Q: What surface does this nanobody cover on its target, a YlxR domain-containing protein from Chloroflexota?

The target sequence: MVKTASKQTKRPKHVPLRTCISCRETKSKRELLRVVRTPDGHVLIDDTGKKSGRGAYLCARLTCWKNALKSKRLEHEFEIAISDEDRANLEAYVATLPTD

The starting nanobody: QVQLVESGGGSVQAGGSLRLSCAASGKTSSIQKFGWFRQAPGKEREGVAALSVLFDSAYYADSVKGRFTVSLDNAKNTVYLQMNSLKPEDTALYYCAAEVRLSVGVLNPDVYDYWGQGTQVTVSA

Predicted starting complex, target first:
């Protein structure tokens, strides 16, 4: 039996898990959207995972986003008021997400 | 196909209040955003307030924040604009508008798909 070198194994890859700040469920990162507060104070979706700033995760489901946006959860999490422009951008993006 | 009918306009002294109504009919389940706009003579139509139906989020022009409130009665498919502390500069023809998409241009008239005929608001000094 041939084992792969230390940089790769035949075992299943560990899937990163994150917790949705709205429903508090822990899921694979692939099931979640990352939202960031950028250093200049904007709040936006980070669909590449590469944007600089404080990040939080929410399910890619409309109900989690609806609750977070109505309850000021994101503003609490990021310690910033979300501008009308950023809120409208977030709402337009998440309006197409599936419901539960 | 959506139809919008405004009502509740009229004349009032400065400092007074009015409530505008906009009754929506037709394919009202397709509406994702309502907007209130106004146009004074010789001026361009400007956004006053908007309401995202899905998120129940209200947006206001700076000139009306704290004085105007937009709300929706889903059971009646009717959106309201409560206008308090009215000023002569609020005098205009007020329009209701509806968008079947949720675009980012909440106070931009160009994104709205359907329009009412307008209701006049006149505020005397």
């Amino acid at each position: 039996m041939v084992k792969t070198a230390s940089k790769q194994t035949k075992r299943p890859k560990h899937v990163p898990l994150r917790t949705c700040i709205s429903c508090r469920e822990t899921k694979s990162k692939r099931e979640l959207l990352r939202v960031v507060r950028t250093p200049d104070g904007h709040v936006l979706i980070d669909d590449t995972g590469k944007k600089s700033g404080r990040g939080a995760y929410l399910c890619a489901r409309l109900t989690c986003w609806k609750n977070a946006l109505k309850s000021k959860r994101l503003e609490h999490e990021f310690e910033i008021a979300i501008s009308d422009e950023d809120r409208a951008n977030l709402e337009a993006y998440v309006a197409t997400l599936p419901t539960d | 196909q959506v139809q919008l009918v405004e009502s509740g306009g009229g004349s009032v002294q400065a400092g007074g209040s009015l409530r505008l109504s906009c009754a929506a009919s037709g394919k009202t389940s397709s509406i994702q955003k309502f907007g209130w706009f106004r146009q004074a003579p010789g001026k361009e139509r400007e956004g006053v307030a908007a309401l995202s139906v899905l998120f129940d989020s209200a947006y206001y022009a700076d000139s009306v924040k704290g004085r105007f409130t937009v709300s929706l009665d889903n059971a009646k498919n009717t959106v309201y604009l409560q206008m308090n502390s009215l000023k002569p500069e609020d005098t205009a023809l007020y329009y209701c508008a509806a968008e079947v998409r949720l675009s980012v241009g909440v106070l931009n008239p160009d994104v709205y798909d359907y329009w009412g005929q307008g209701t006049q608001v006149t505020v005397s000094a």

A: It covers a helical patch. Target residues L62, K66, L69, V94 and A95 offer a largely nonpolar surface, alongside D84, R87, A88, N89 and E91. The binder meets them with its CDR2 and CDR3 loops, while its framework K65 forms a salt bridge with target D84. Numbering runs sequentially along each chain, without an antibody scheme. Every structure and outcome here is a computed prediction, not a measurement.

Q: Binder Y59, in CDR2, rests against target D84, R87 and A88 and hydrogen-bonds to E91. How would you describe the impact of Y59->L on binding?

A: Strongly negative, most likely. The variant has no reliable predicted placement on the target. Leucine lacks both the broad ring and the hydroxyl, so it probably gives up packing and a hydrogen bond together. The starting design remains the current lead.

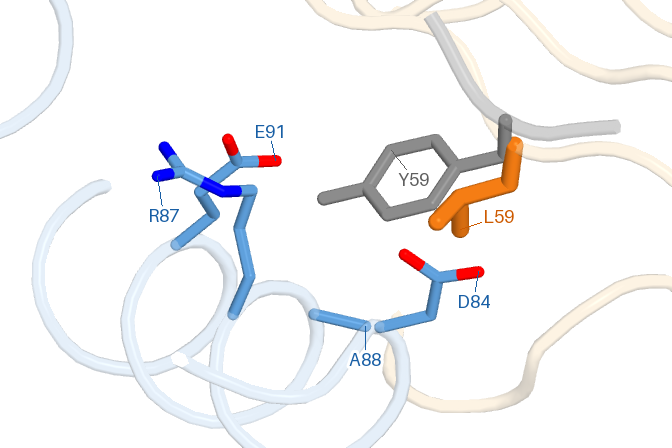
Y59->L beside target D84, R87, A88 and E91, with the old side chain gray, the new one orange and target residues blue. Throughout, dashed lines are the polar contacts of just the one model drawn; some don't hold up in repeat predictions, and the text doesn't count them.

Q: Binder S57 in CDR2 hydrogen-bonds to target E91, and L102 in CDR3 touches target E91 and A95. Does the S57->L/L102->F variant enhance binding?

A: No, it is predicted to reduce binding. L57 lies against target L69 and K70, F102 adds target A92, and binder D56 gains a salt bridge to target K70. These gains may not repay the lost hydrogen bond, though the two edits' effects can't be separated.

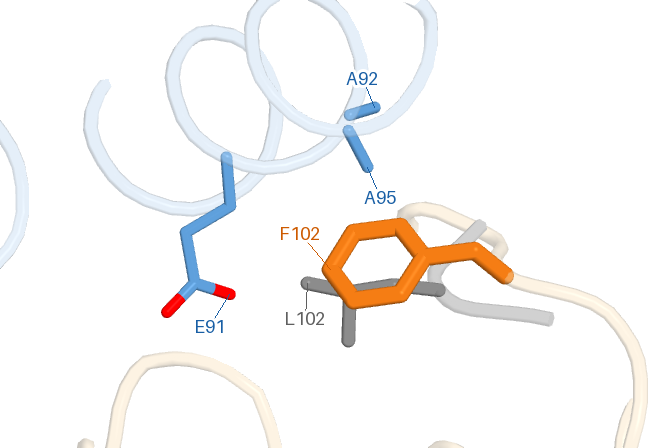
L102->F beside target E91, A92 and A95.

Q: In CDR2, F55 nestles among target L62, K66, L69, E91, V94 and A95, D56 grazes target K70, and Y59 bonds to target E91. How's binding affected by F55->S/D56->N/Y59->V?

A: Very negatively, in the prediction, with no dependable binding arrangement. Removing two aromatic rings plausibly strips away much of the buried surface, but no single edit can take the blame.

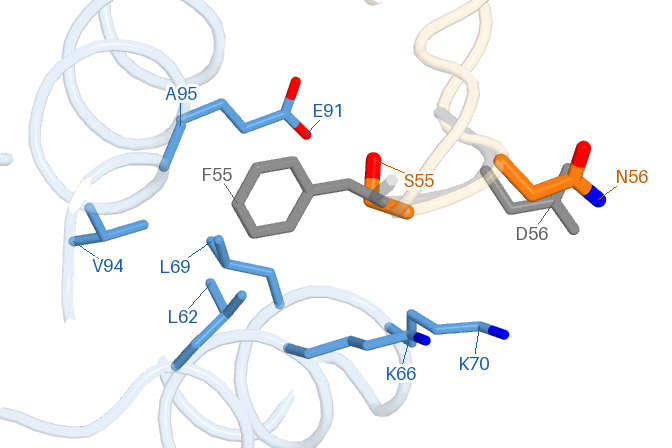
F55->S/D56->N laid onto the earlier design's pose, with target L62, K66, L69, K70, E91, V94 and A95.

Q: Binder L54, also in CDR2, contacts target L62 and A95, while S57 bonds to target E91. What is the impact of L54->E/S57->N?

A: Strongly negative, most likely. Where the binder sits becomes uncertain. Glutamate would put a charge against nonpolar side chains, a probable cost, and asparagine may add to it.

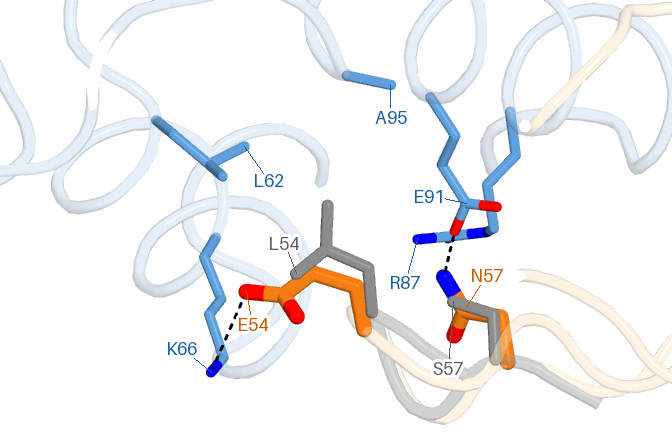
L54->E/S57->N beside target L62, K66, R87, E91 and A95.

Q: Binder S52 in CDR2 only brushes target E91, and L102 lies against target E91 and A95. Does S52->F/L102->Y enhance binding?

A: No, it lowers predicted binding. F52 meets target A88 and E91, Y102 trades target E91 for A92, and binder Y59 gains a hydrogen bond to target A88's backbone. However, binder F55 loses target L62 and A95, suggesting that the added bulk eases it away from the nonpolar patch.

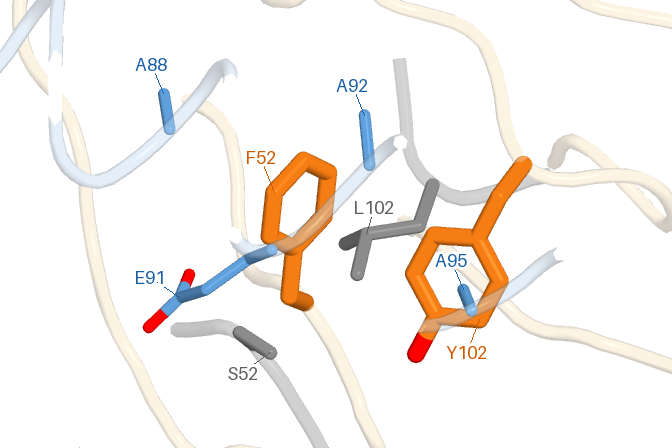
S52->F/L102->Y beside target A88, E91, A92 and A95.

Q: Binder L54 and F55 share that patch around target L62 and A95. How's binding affected by L54->D/F55->W?

A: Very negatively, as modelled, and no trustworthy pose emerges. Aspartate is costly to bury, and tryptophan may be too large for the space phenylalanine fills. Either or both could be responsible.

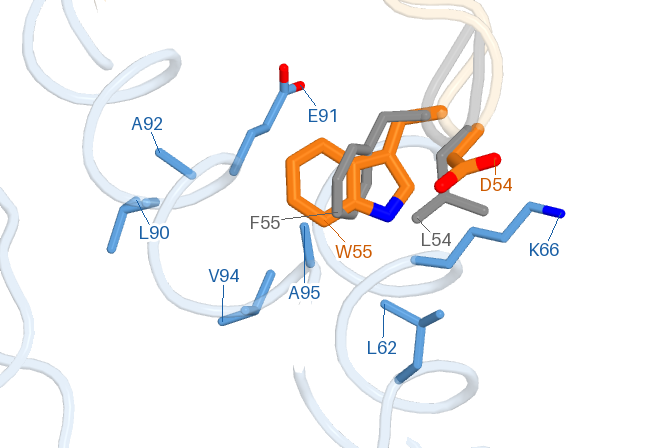
L54->D/F55->W laid onto the earlier design's pose, with target L62, K66, L90, E91, A92, V94 and A95.

Q: Binder F55 covers the nonpolar patch, and Y59 offers its hydroxyl to target E91. How would you describe the impact of F55->I/Y59->F?

A: Strongly negative, most likely. The prediction can't place this variant with confidence. Although both edits look conservative, one swaps a flat ring for a branched chain and the other deletes a hydrogen-bond donor. Hydrophobicity alone seems insufficient for this pair.

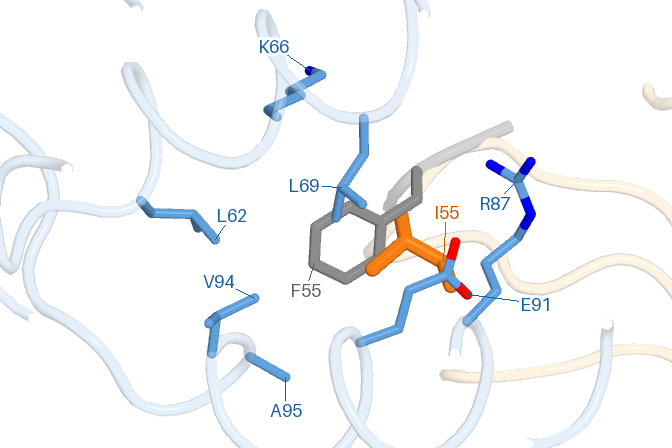
F55->I laid onto the earlier design's pose, with target L62, K66, L69, R87, E91, V94 and A95.

Q: Binder V104, in CDR3, touches target N89. Does the V104->P variant enhance binding?

A: Yes, it is predicted to enhance binding, and it becomes the current lead. P104 keeps target N89 and adds A92. Proline's compact ring probably suits the shallow surface around alanine, and its restricted backbone may steady the loop.

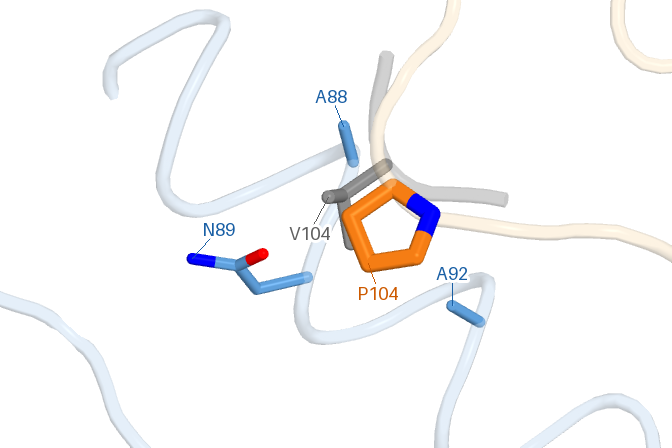
V104->P beside target A88, N89 and A92.

Q: With P104 carried forward, its neighbour S103 just grazes target A92. How's binding affected by S103->Y?

A: Negatively, by prediction. Y103 still only skims target A92, so the ring adds bulk without new packing. The contacts don't otherwise explain the decline.

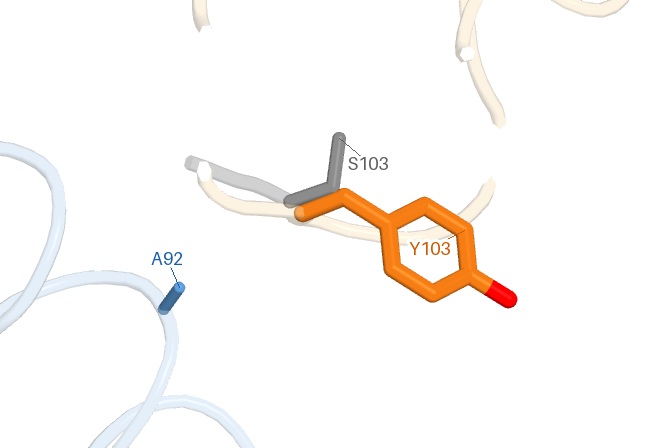
S103->Y beside target A92.

Q: At that same serine, lightly touching target A92, what is the impact of S103->T?

A: Negligible, most likely, so the current lead stays. T103 makes the same glancing contact. This position seems to tolerate a small hydroxyl-bearing side chain, with nothing gained from the extra methyl.

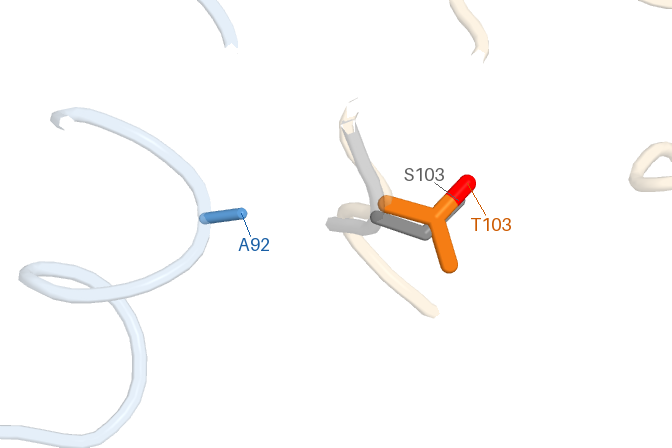
S103->T beside target A92.

Q: In CDR3, L102 contacts target E91 and A95, S103 brushes target A92, and V111 has no consistent target contact. Does L102->F/S103->T/V111->F enhance binding?

A: No, it reduces computed binding. F102 adds target A92, T103 still grazes it, and F111 finds no steady partner. Since S103->T is about neutral alone, suspicion falls on one or both phenylalanines.

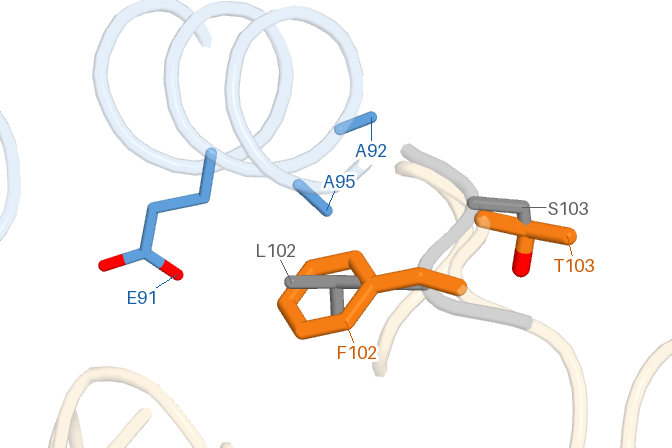
L102->F/S103->T beside target E91, A92 and A95.

Q: In the current lead, binder D56 makes no lasting contact with the target. How's binding affected by D56->W?

A: Negatively, as modelled. W56 makes none either, so direct contacts offer no explanation. The edit may remove a loose attraction to nearby target K70, or disturb the CDR2 turn.

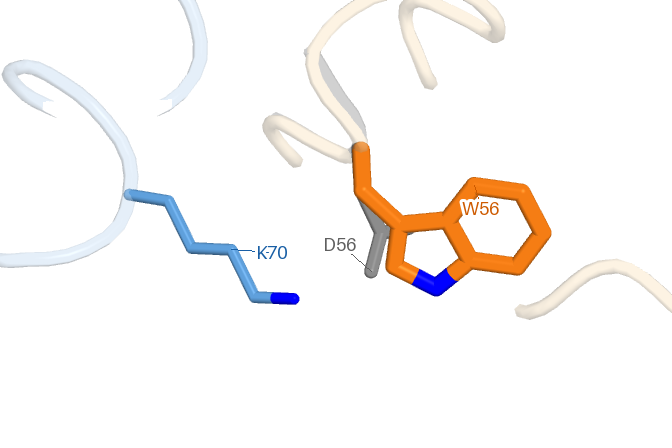
D56->W shown with target K70.

Q: Binder S57 and Y59 both hydrogen-bond to target E91, while S103 skims target A92. How would you describe the impact of S57->N/Y59->K/S103->E?

A: Strongly negative, most likely, with no convincing placement on the target. Lysine could in principle pair with a target acid, but it lacks tyrosine's flat packing face. That is a plausible cause, though the other edits may contribute.

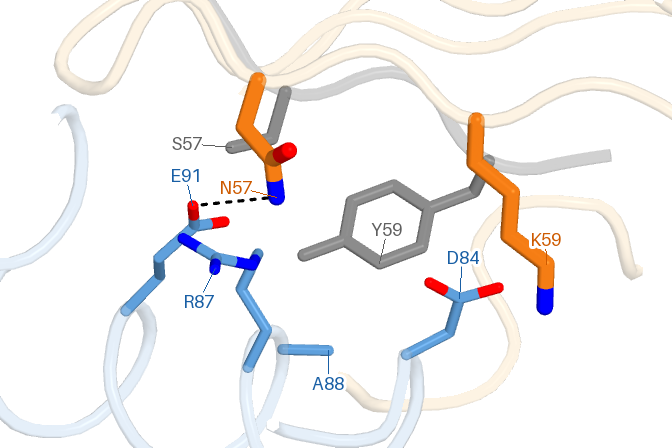
S57->N/Y59->K beside target D84, R87, A88 and E91.

Q: Take binder S57 alone, with its hydrogen bond to target E91. Does the S57->N variant enhance binding?

A: No, binding is expected to weaken. N57 still bonds to target E91, and binder S52 gains a bond to it too, so the contacts don't account for the loss. Perhaps the longer amide fits less comfortably than a short hydroxyl. The milder drop here suggests that companion edits contribute in the earlier variants containing N57.

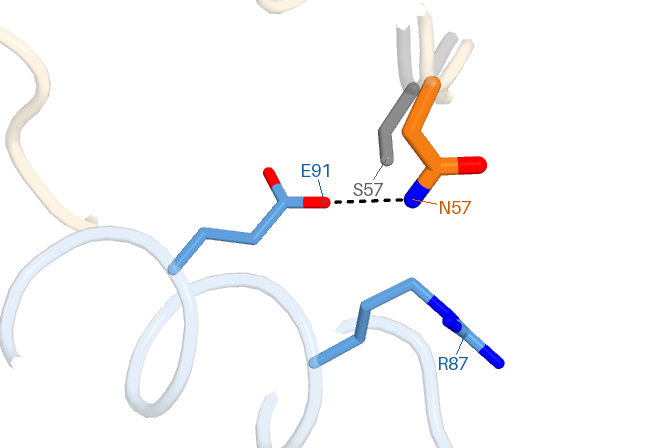
S57->N beside target R87 and E91.

Q: Binder Y59 spans target D84, R87, A88 and E91, and L102 touches target E91 and A95. How's binding affected by Y59->Q/L102->F?

A: Very negatively, in the prediction, leaving the pose unresolved. Glutamine can donate a hydrogen bond but has no ring. The edits aren't separated here, yet the result matches every other variant that replaces Y59.

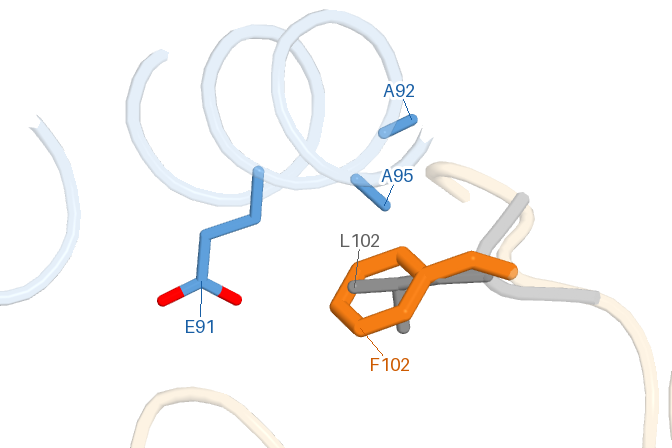
L102->F beside target E91, A92 and A95.

Q: Neither Q32 in CDR1 nor R101 in CDR3 touches the target consistently. What is the impact of Q32->S/R101->K?

A: Positive, most likely, and both edits join P104 in the current lead. Neither new residue makes steady contact, but binder P104 now also rests on target A88. The smaller side chains may let CDR3 settle differently, an indirect effect that can't be assigned to either edit.

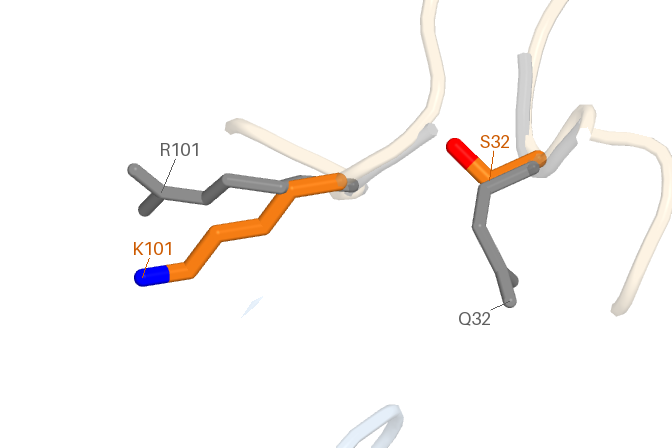
Q32->S/R101->K, with no target residue close enough to be drawn.

Q: In CDR2, S52 lightly touches target E91, while V53 and A58 have no stable target contacts. Does S52->T/V53->P/A58->T enhance binding?

A: Yes, it enhances predicted binding, and all three edits enter the current lead. T52 hydrogen-bonds to target E91, while P53 and T58 lack steady contacts. Threonine's branching may aim its hydroxyl, and proline may stiffen the loop, but the credit belongs to the set.

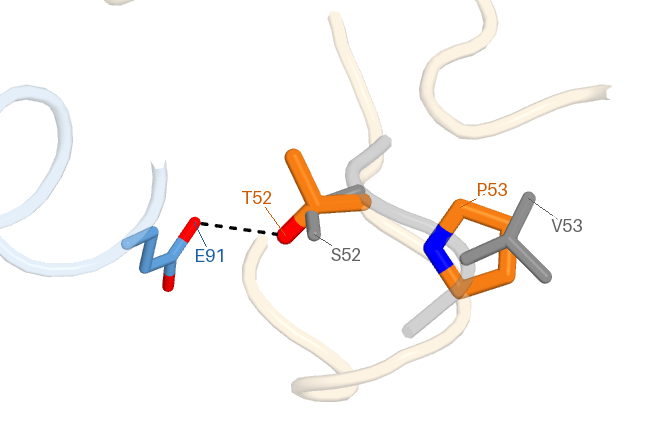
S52->T/V53->P shown with target E91.

Q: Which design comes out best overall?

A: The one carrying Q32->S/S52->T/V53->P/A58->T/R101->K/V104->P. It is predicted to bind far better than the starting design, with a confidently modelled interface.

Its sequence: QVQLVESGGGSVQAGGSLRLSCAASGKTSSISKFGWFRQAPGKEREGVAALTPLFDSTYYADSVKGRFTVSLDNAKNTVYLQMNSLKPEDTALYYCAAEVKLSPGVLNPDVYDYWGQGTQVTVSA

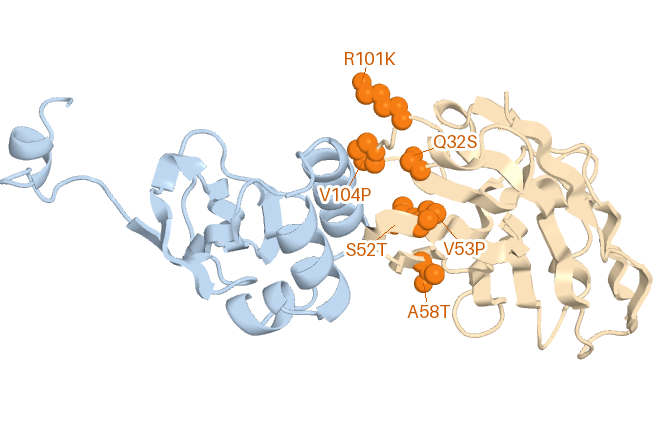
The whole final complex, with the target pale blue, the binder pale orange and side chains that differ from the start as orange spheres.

Q: What does this target want from a binder?

A: The predictions favor hydroxyl groups around target E91, supplied by binder T52, S57 and Y59. Tyrosine at 59 has particularly strong support, and in the best design it also lies across target D84, R87 and A88 and bonds to the A88 backbone. The nonpolar patch around target L62 and A95 suits binder leucine at 54 and phenylalanine at 55, although those positions change only alongside others. Complementary charges flank this core, with binder D56 pairing with target K70 and binder K65 with target D84.

In CDR3, the predictions favor modest nonpolar side chains, L102 and P104, over the shallow surface of target A88, A92 and A95, with serine or threonine between them. Edits outside the contact surface may help by shaping the loops.

They disfavor replacing binder Y59 or lengthening S57, and variants that put an acid at 54 or replace F55 fare far worse. Every variant with a new aromatic ring at binder 52, 56, 102 or 103 also falls behind, even when it adds contacts. On this surface, the predictions favor keeping the existing rings and fitting compact side chains around them.